# Reshaping a nanobody against an anti-sigma factor antagonist

The target, from Desulfonatronospira: MERVHIEDKGNMLIVDISREMTMEIVDDLKKEFEDLFSRPWQVMALDLSGVAFMDSAGIGFVTALNNRSLQEGRKFCLLNPSEQVIKTLKLVNLWDLFATYPSLEEISRSLNLEQS

The starting binder, a 125-residue nanobody: QVQLVESGGGLVQTGGSLRLSCAASGRVVILLGMGWFRQAPGKEREFVSSISVIDGSTFYANSVKGRFTISRDNAKNTVYLQMNSLKAEDTAVYYCAASDGWDDLRSGEGSYNYWGQGTQVTVSS

Predicted starting complex, target first:
């Protein structure tokens, strides 16, 4: 059963989740993402445009991805989160802690500025 | 790295109260939960209580439920453990722990990535 679509661009890994991020699926997502952390990307962009809902387990999962990326010296960002996801992250005071971009072009532009 | 500093331990008589505190500081890592474990001499470290940073949910070991209360200061990344009706069997070194991972915060040591140095609580008759 496919829950995650991955575009591996070498330095950037774009991950599209096409399901609700709830307690029911988070354990399966953790297993899929363990494999992704074995790859040599430097930026993970989590595409949340197709995620309509997250509960606390989903929020915890996204937050843990950010934490692990930072611990390994890698970058993590959210790509095009839905209005409901943004609202949810604001309610728990986590929205401002994530790098968020509306498009891949914006991510690429930001990476060039940080590298300079 | 996240640094955890416990305080509030000490000597207290049976039936007494103590309040432990744990302040988290350090790197920009978003903690998902904080909690308390304890270890008596010659025993394995055991879960006492935890609190989720995300939604404020609290969890307690059965042995302390109703006597201990965990709480969090949202502004300071600090958790507290109010320990009432203390018993001799509560004597232990109490460790603060924090998680930045996606594992369950309810009981397992493996869910916690950061640990304090511990504070001694001694309950005497």
């Amino acid at each position: 059963m496919e829950r995650v679509h991955i575009e591996d661009k070498g330095n950037m890994l774009i991950v599209d989740i096409s399901r609700e991020m709830t307690m029911e699926i988070v354990d399966d997502l953790k297993k899929e993402f363990e494999d992704l952390f074995s790859r040599p990307w430097q930026v993970m962009a989590l595409d949340l445009s197709g995620v309509a809902f997250m509960d606390s387990a989903g929020i915890g999962f996204v937050t843990a991805l950010n934490n692990r990326s930072l611990q390994e010296g890698r970058k993590f960002c959210l790509l095009n989160p839905s209005e409901q996801v943004i609202k949810t992250l604001k309610l728990v005071n986590l929205w401002d802690l994530f790098a968020t971009y509306p498009s891949l072009e914006e991510i690429s532009r930001s990476l060039n500025l940080e590298q300079s | 790295q996240v640094q955890l500093v416990e305080s509030g331990g000490g000597l207290v008589q049976t039936g007494g109260s103590l309040r432990l505190s744990c302040a988290a500081s350090g790197r920009v890592v978003i903690l998902l939960g904080m909690g308390w474990f304890r270890q008596a001499p010659g025993k394995e470290r055991e879960f006492v209580s935890s609190i989720s940073v995300i939604d404020g949910s609290t969890f307690y070991a059965n042995s302390v439920k109703g006597r201990f209360t965990i709480s969090r200061d949202n502004a300071k990344n600090t958790v507290y453990l109010q320990m009432n009706s203390l018993k001799a069997e509560d004597t232990a070194v109490y460790y603060c722990a924090a998680s930045d991972g996606w594992d369950d915060l309810r009981s397992g040591e493996g869910s916690y990535n950061y640990w304090g140095q511990g504070t001694q609580v001694t309950v005497s008759s």

Numbering runs sequentially along each chain, with no antibody scheme. None of these binders has been made or tested; all structures and binding effects are predictions.

The site is largely helical, and all three binder loops reach it. In CDR1, V29 rests on the target's N67, I30 on T63 and L97, and L32 on G60, T63 and A64. In CDR2, I54 and D55 meet target S56. In CDR3, W102 covers target K30, F61, A64 and L65, while D100 and Y114 hydrogen-bond to Q71.

Each mutant is built on the current lead, the best design so far, and compared with it.

## Around the target's N67 and Q71

If the binder takes on I30Y/D100S, its engagement with the target will likely be impaired. Both original residues hydrogen-bond to target N67 through the backbone, and D100 also bonds to Q71. The mutant has no reliable pose, so contacts cannot tell us whether the bulkier ring or the lost charge matters.

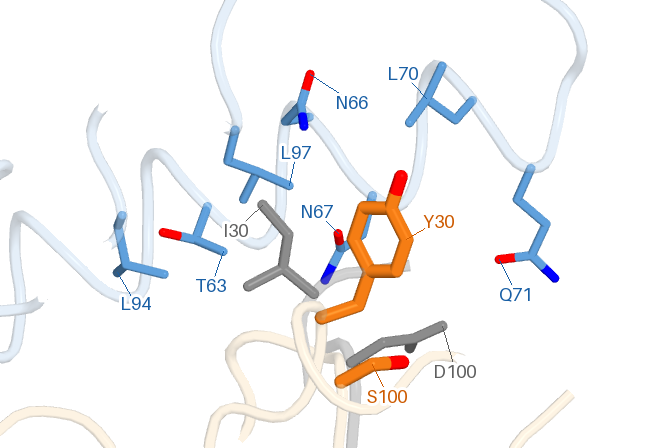
I30Y/D100S near target T63, N67, Q71 and L97, with old side chains gray, new ones orange and target residues blue. The close-ups each come from a single predicted structure, whose polar contacts are dashed; only those that persist from model to model count as bonds in the text.

S52D/D100S likely makes the binder tighter, and this mutant becomes the current lead. The small, neutral S100 keeps both of aspartate's hydrogen bonds and now also nestles against target N67. Position 52, in CDR2, makes no lasting contact as either residue. The closer fit may help, but the two substitutions cannot be credited separately.

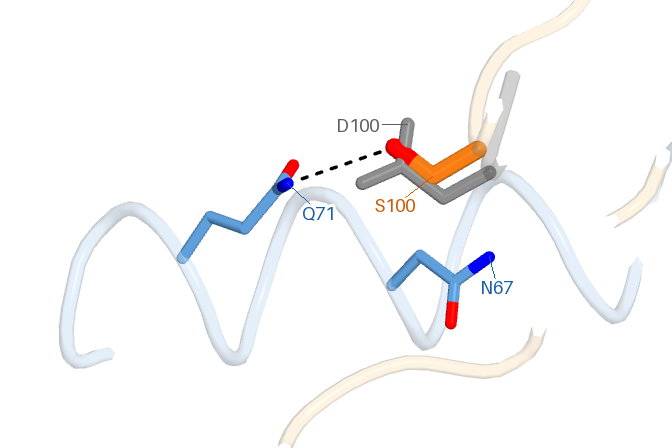
D100S beside target N67 and Q71.

V28I/G101Y is expected to weaken binding. Position 28 only grazes target L70, and position 101 only grazes A64, before and after. Next door, though, the binder's W102 leaves target F61, A64 and L65 for A57 and G60. A ring in place of flexible glycine may be pushing the tryptophan out of its seat.

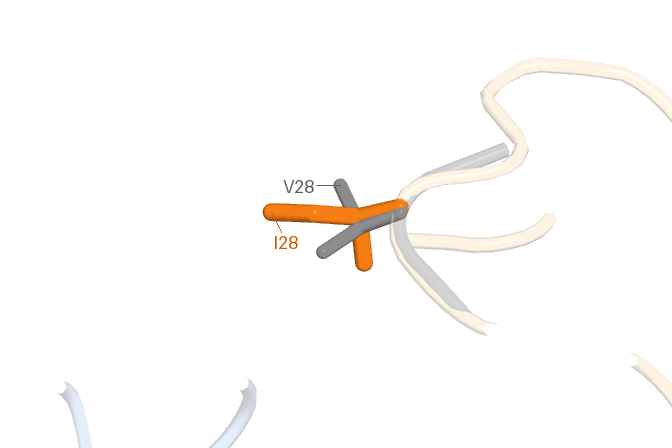
V28I, with no target residue close enough to draw.

## Along the helical face, from S56 to Q71

When V29T/D55E is modeled, the complex is strongly destabilized, with no dependable pose. In the current lead, V29 lies against target N67 and Q71, and D55 hydrogen-bonds to S56. Threonine swaps a methyl for a hydroxyl, and glutamate may overshoot a bond that suits the shorter acid.

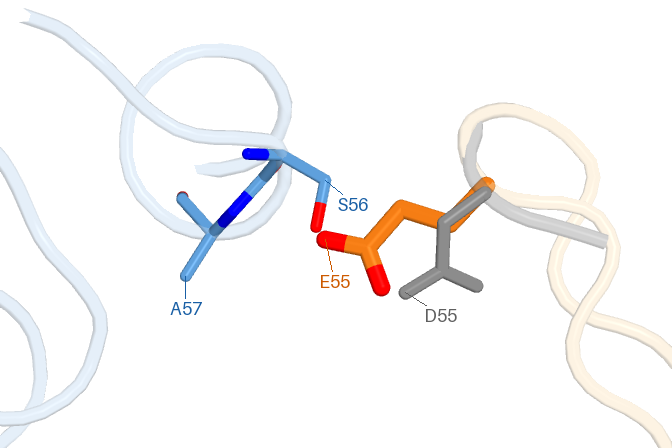
D55E overlaid on the lead's pose, near target S56 and A57.

The predicted outcome of L32F/S100D/W102F is a much less stable complex, whose arrangement is uncertain. The binder's L32 normally lies over target G60, T63 and A64, where a rigid ring may fit poorly. Phenylalanine at 102 offers less surface than the tryptophan spanning target K30, E34, F61, A64 and L65, and S100D restores the starting acid.

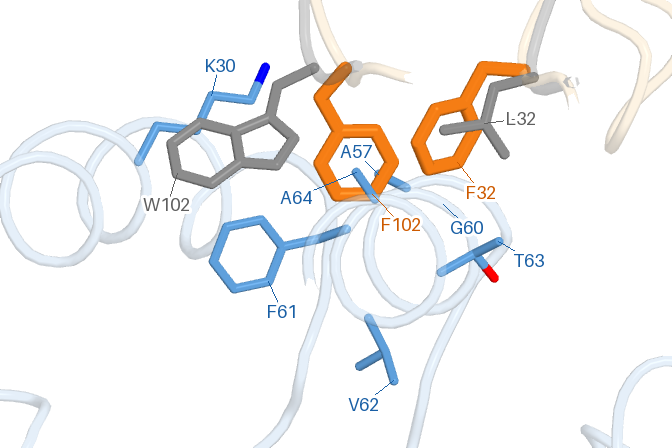
W102F and L32F overlaid on the lead's pose, near target K30, G60, F61 and A64.

With V29M/S100P, engagement will likely be severely impaired. Both positions press on target N67 in the current lead, and the mutant finds no convincing placement. Methionine is longer than valine, while proline restricts the backbone and lacks both an amide hydrogen and serine's hydroxyl, which could disrupt the bonds to N67 and Q71.

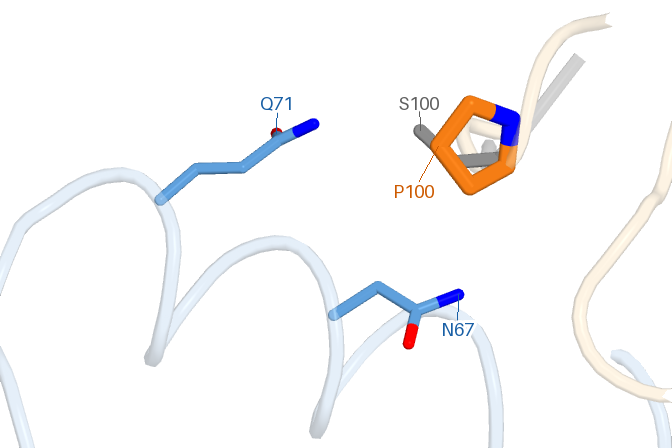
S100P beside target N67 and Q71.

I30T/I54T likely makes a far looser binder, without a settled pose. The binder's I30 covers target T63 and L97, and I54 covers S56 and I59. Threonine keeps the branching but is smaller and more polar, so the pair probably gives up hydrophobic packing in two loops at once.

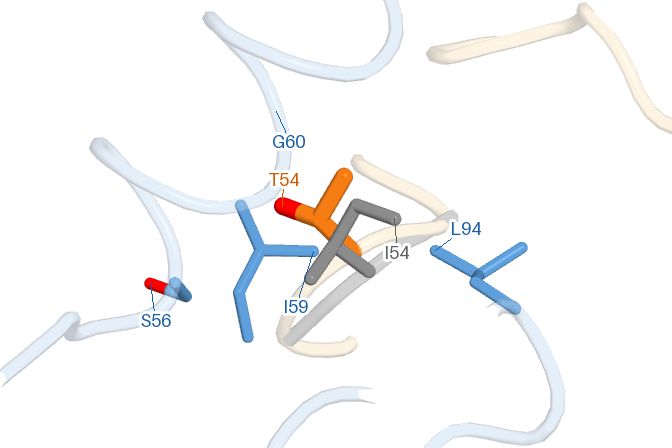
I54T overlaid on the lead's pose, near target S56, I59, G60 and L94.

V28P/I30V is expected to weaken binding sharply, and its contacts cannot be read reliably. Valine shortens the side chain that reaches target T63 and L97. Position 28 hardly meets the target, but proline there could bend CDR1 and disturb the backbone bond from position 30 to target N67.

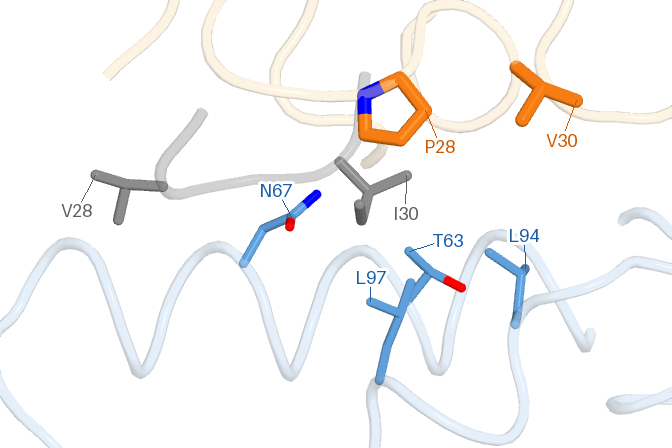
V28P/I30V overlaid on the lead's pose, near target T63, N67, L94 and L97.

## The patch at G60, T63 and A64

Modeling L32K/S100R greatly destabilizes the complex and yields no trustworthy pose. The small target residues under the binder's L32 offer no countercharge to a lysine. Arginine, meanwhile, is much larger than the serine tucked against N67 and Q71, and the target's nearby R68 could repel it.

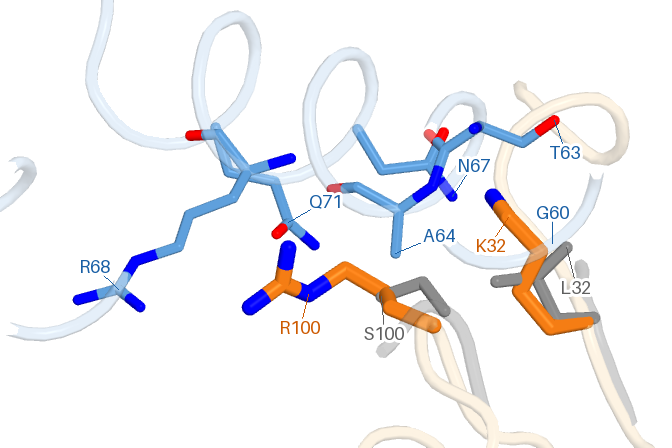
L32K/S100R overlaid on the lead's pose, near target G60, A64, N67, R68 and Q71.

For L32H/Y114H, the predicted outcome is major destabilization, with the binding mode unresolved. One histidine puts a polar ring where leucine covers target G60, T63 and A64. The other, in CDR3, may be too short to reproduce tyrosine's hydrogen bond to target Q71.

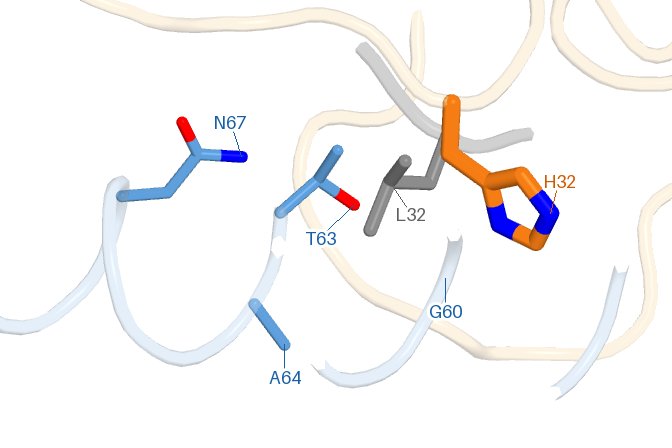
L32H beside target G60, T63, A64 and N67.

If the binder takes on L32F/G101R, engagement will likely suffer badly, and no clear pose emerges. Phenylalanine is hydrophobic like leucine, so shape may matter on this patch as well as polarity. But arginine also adds bulk and charge where glycine just brushes target A64, and either change could be responsible.

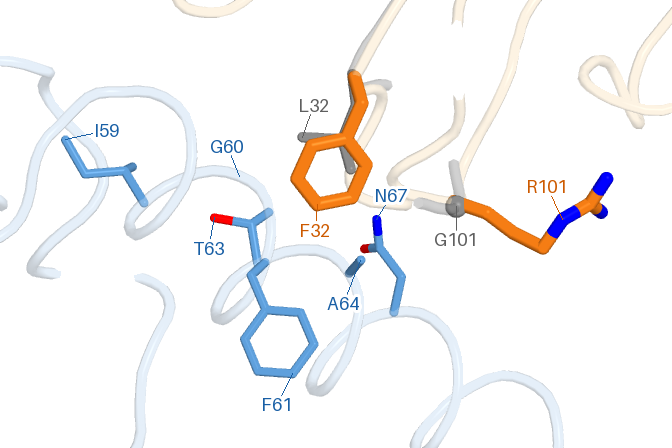
L32F/G101R overlaid on the lead's pose, near target G60, F61, T63 and A64.

## CDR1, the target's leucines and the neighboring helix

V28T/I30Y likely makes a much tighter binder, and it becomes the current lead. The binder's Y30 keeps isoleucine's contacts with target T63 and L97 and the backbone bond to N67, and its longer ring also reaches L94. T28, like valine, only skims target L70.

The extra hydrophobic contact is a plausible explanation, yet I30Y was also in the first mutant, which fared worse than the start. This design differs from that one only by V28T and S52D, so the tyrosine appears to depend on its context in a way the contacts do not explain.

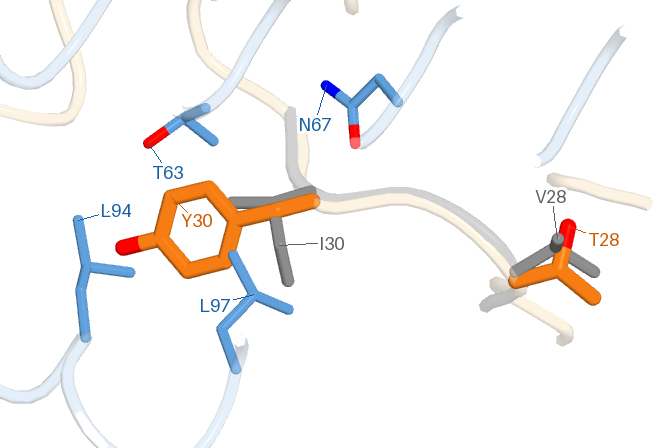
V28T/I30Y near target T63, N67, L94 and L97.

L32D/G101A is expected to weaken binding greatly, leaving no credible pose. Aspartate trades leucine's packing on target G60, T63 and A64 for a charge that would be costly to bury. Even alanine's methyl could restrict a CDR3 backbone shape that glycine allows.

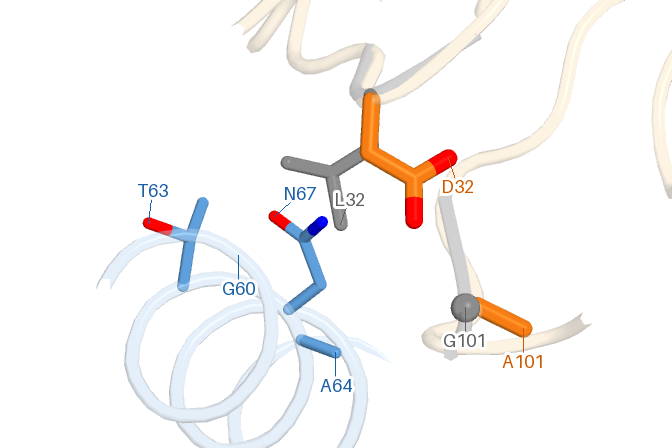
L32D/G101A overlaid on the lead's pose, near target G60, T63, A64 and N67.

When Y30W/Y114L is modeled, the complex is heavily destabilized and its geometry is in doubt. Tryptophan may be too broad for tyrosine's place against target T63, L94 and L97. Leucine's side chain cannot make Y114's hydrogen bond to target Q71, so the larger ring need not be the cause.

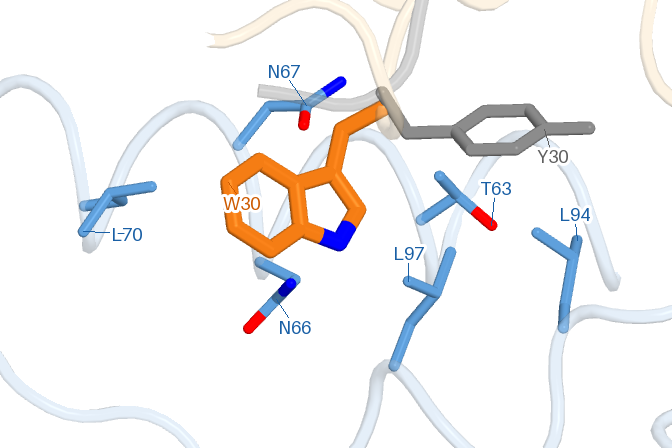
Y30W near target T63, N67, L94 and L97.

## The polar edge at N67 and Q71

V29T/S100L is predicted to leave the complex far less stable, with no firm pose. In the current lead, V29 touches target N67 and Q71, while S100 sits against N67 and bonds to it through the backbone. The mutant makes the first position more polar and the second bulkier and greasier, and either may spoil that fit.

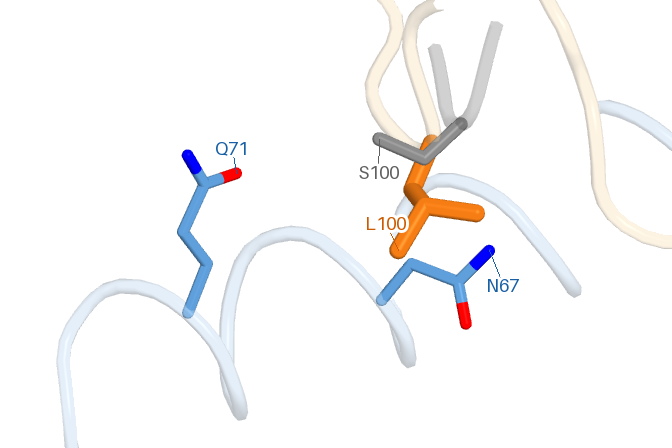
S100L beside target N67 and Q71.

With V29S/G101S, engagement will likely be greatly impaired, and the binder's placement is again unclear. Serine offers less surface than valine to target N67 and Q71, whose polarity does not mean that every neighbor should be polar. G101S also removes the glycine's flexibility beside target A64.

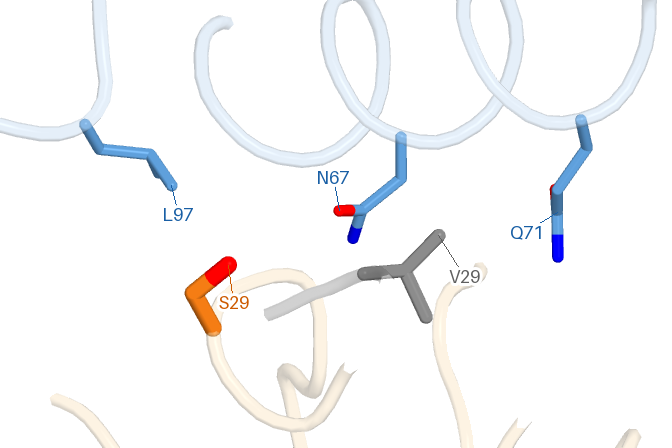
V29S overlaid on the lead's pose, near target N67, Q71 and L97.

R106Y/G108S/N113D likely makes the binder tighter, and all three CDR3 substitutions are kept. Positions 106 and 108 have no stable contact before or after. D113 gains a hydrogen bond to target Q71 that asparagine lacked, and a carboxylate is a good acceptor for glutamine's amide.

The binder's W102 also shifts, exchanging target E34, A64 and L65 for M23, V26 and A57. Unlike in the V28I/G101Y mutant, it stays on F61. The gain could come from the new bond, the repacking or both, and no single substitution is isolated.

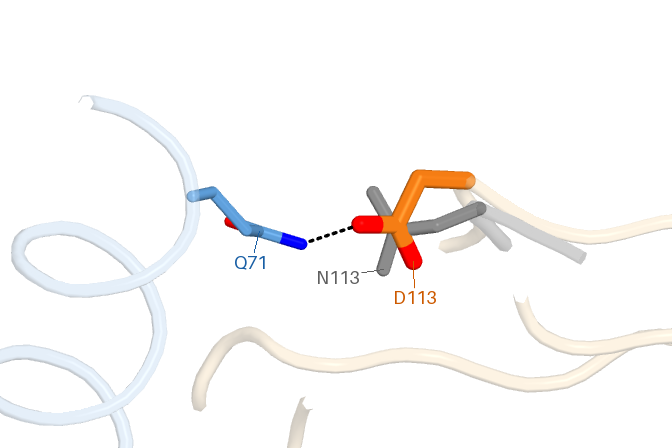
N113D beside target Q71.

## What this target wants

The best design overall carries V28T/I30Y/S52D/D100S/R106Y/G108S/N113D. It is predicted to bind far better than the start, with a confidently modeled interface.

Its sequence: QVQLVESGGGLVQTGGSLRLSCAASGRTVYLLGMGWFRQAPGKEREFVSSIDVIDGSTFYANSVKGRFTISRDNAKNTVYLQMNSLKAEDTAVYYCAASSGWDDLYSSEGSYDYWGQGTQVTVSS

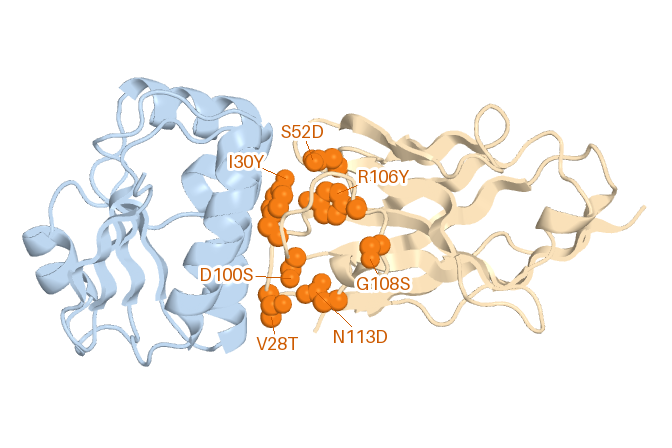
The final complex, target pale blue and binder pale orange, with side chains that differ from the start as orange spheres.

The predictions favor hydrophobic side chains of well-matched size across the site. On the binder, that means L32 over target G60, T63 and A64, I54 against I59, and V29 against N67 and Q71. Tyrosine at 30, in the company of T28 and D52, reaches target L94 and L97. W102 supplies a broad ring across target M23, V26, K30, A57, G60 and F61, with the binder's D104 also touching M23.

Around this packing, they favor hydrogen bonds: D55 to target S56, a small S100 along with D113 and Y114 to Q71, and backbone bonds from positions 30 and 100 to N67 and from 102 to target K30.

They disfavor mutants with charges or rings at binder position 32, smaller residues at 30, bulk or proline at 100, or replacements for V29, G101 or Y114. Every substitution came with at least one other, so these are tendencies of combinations rather than verdicts on single residues.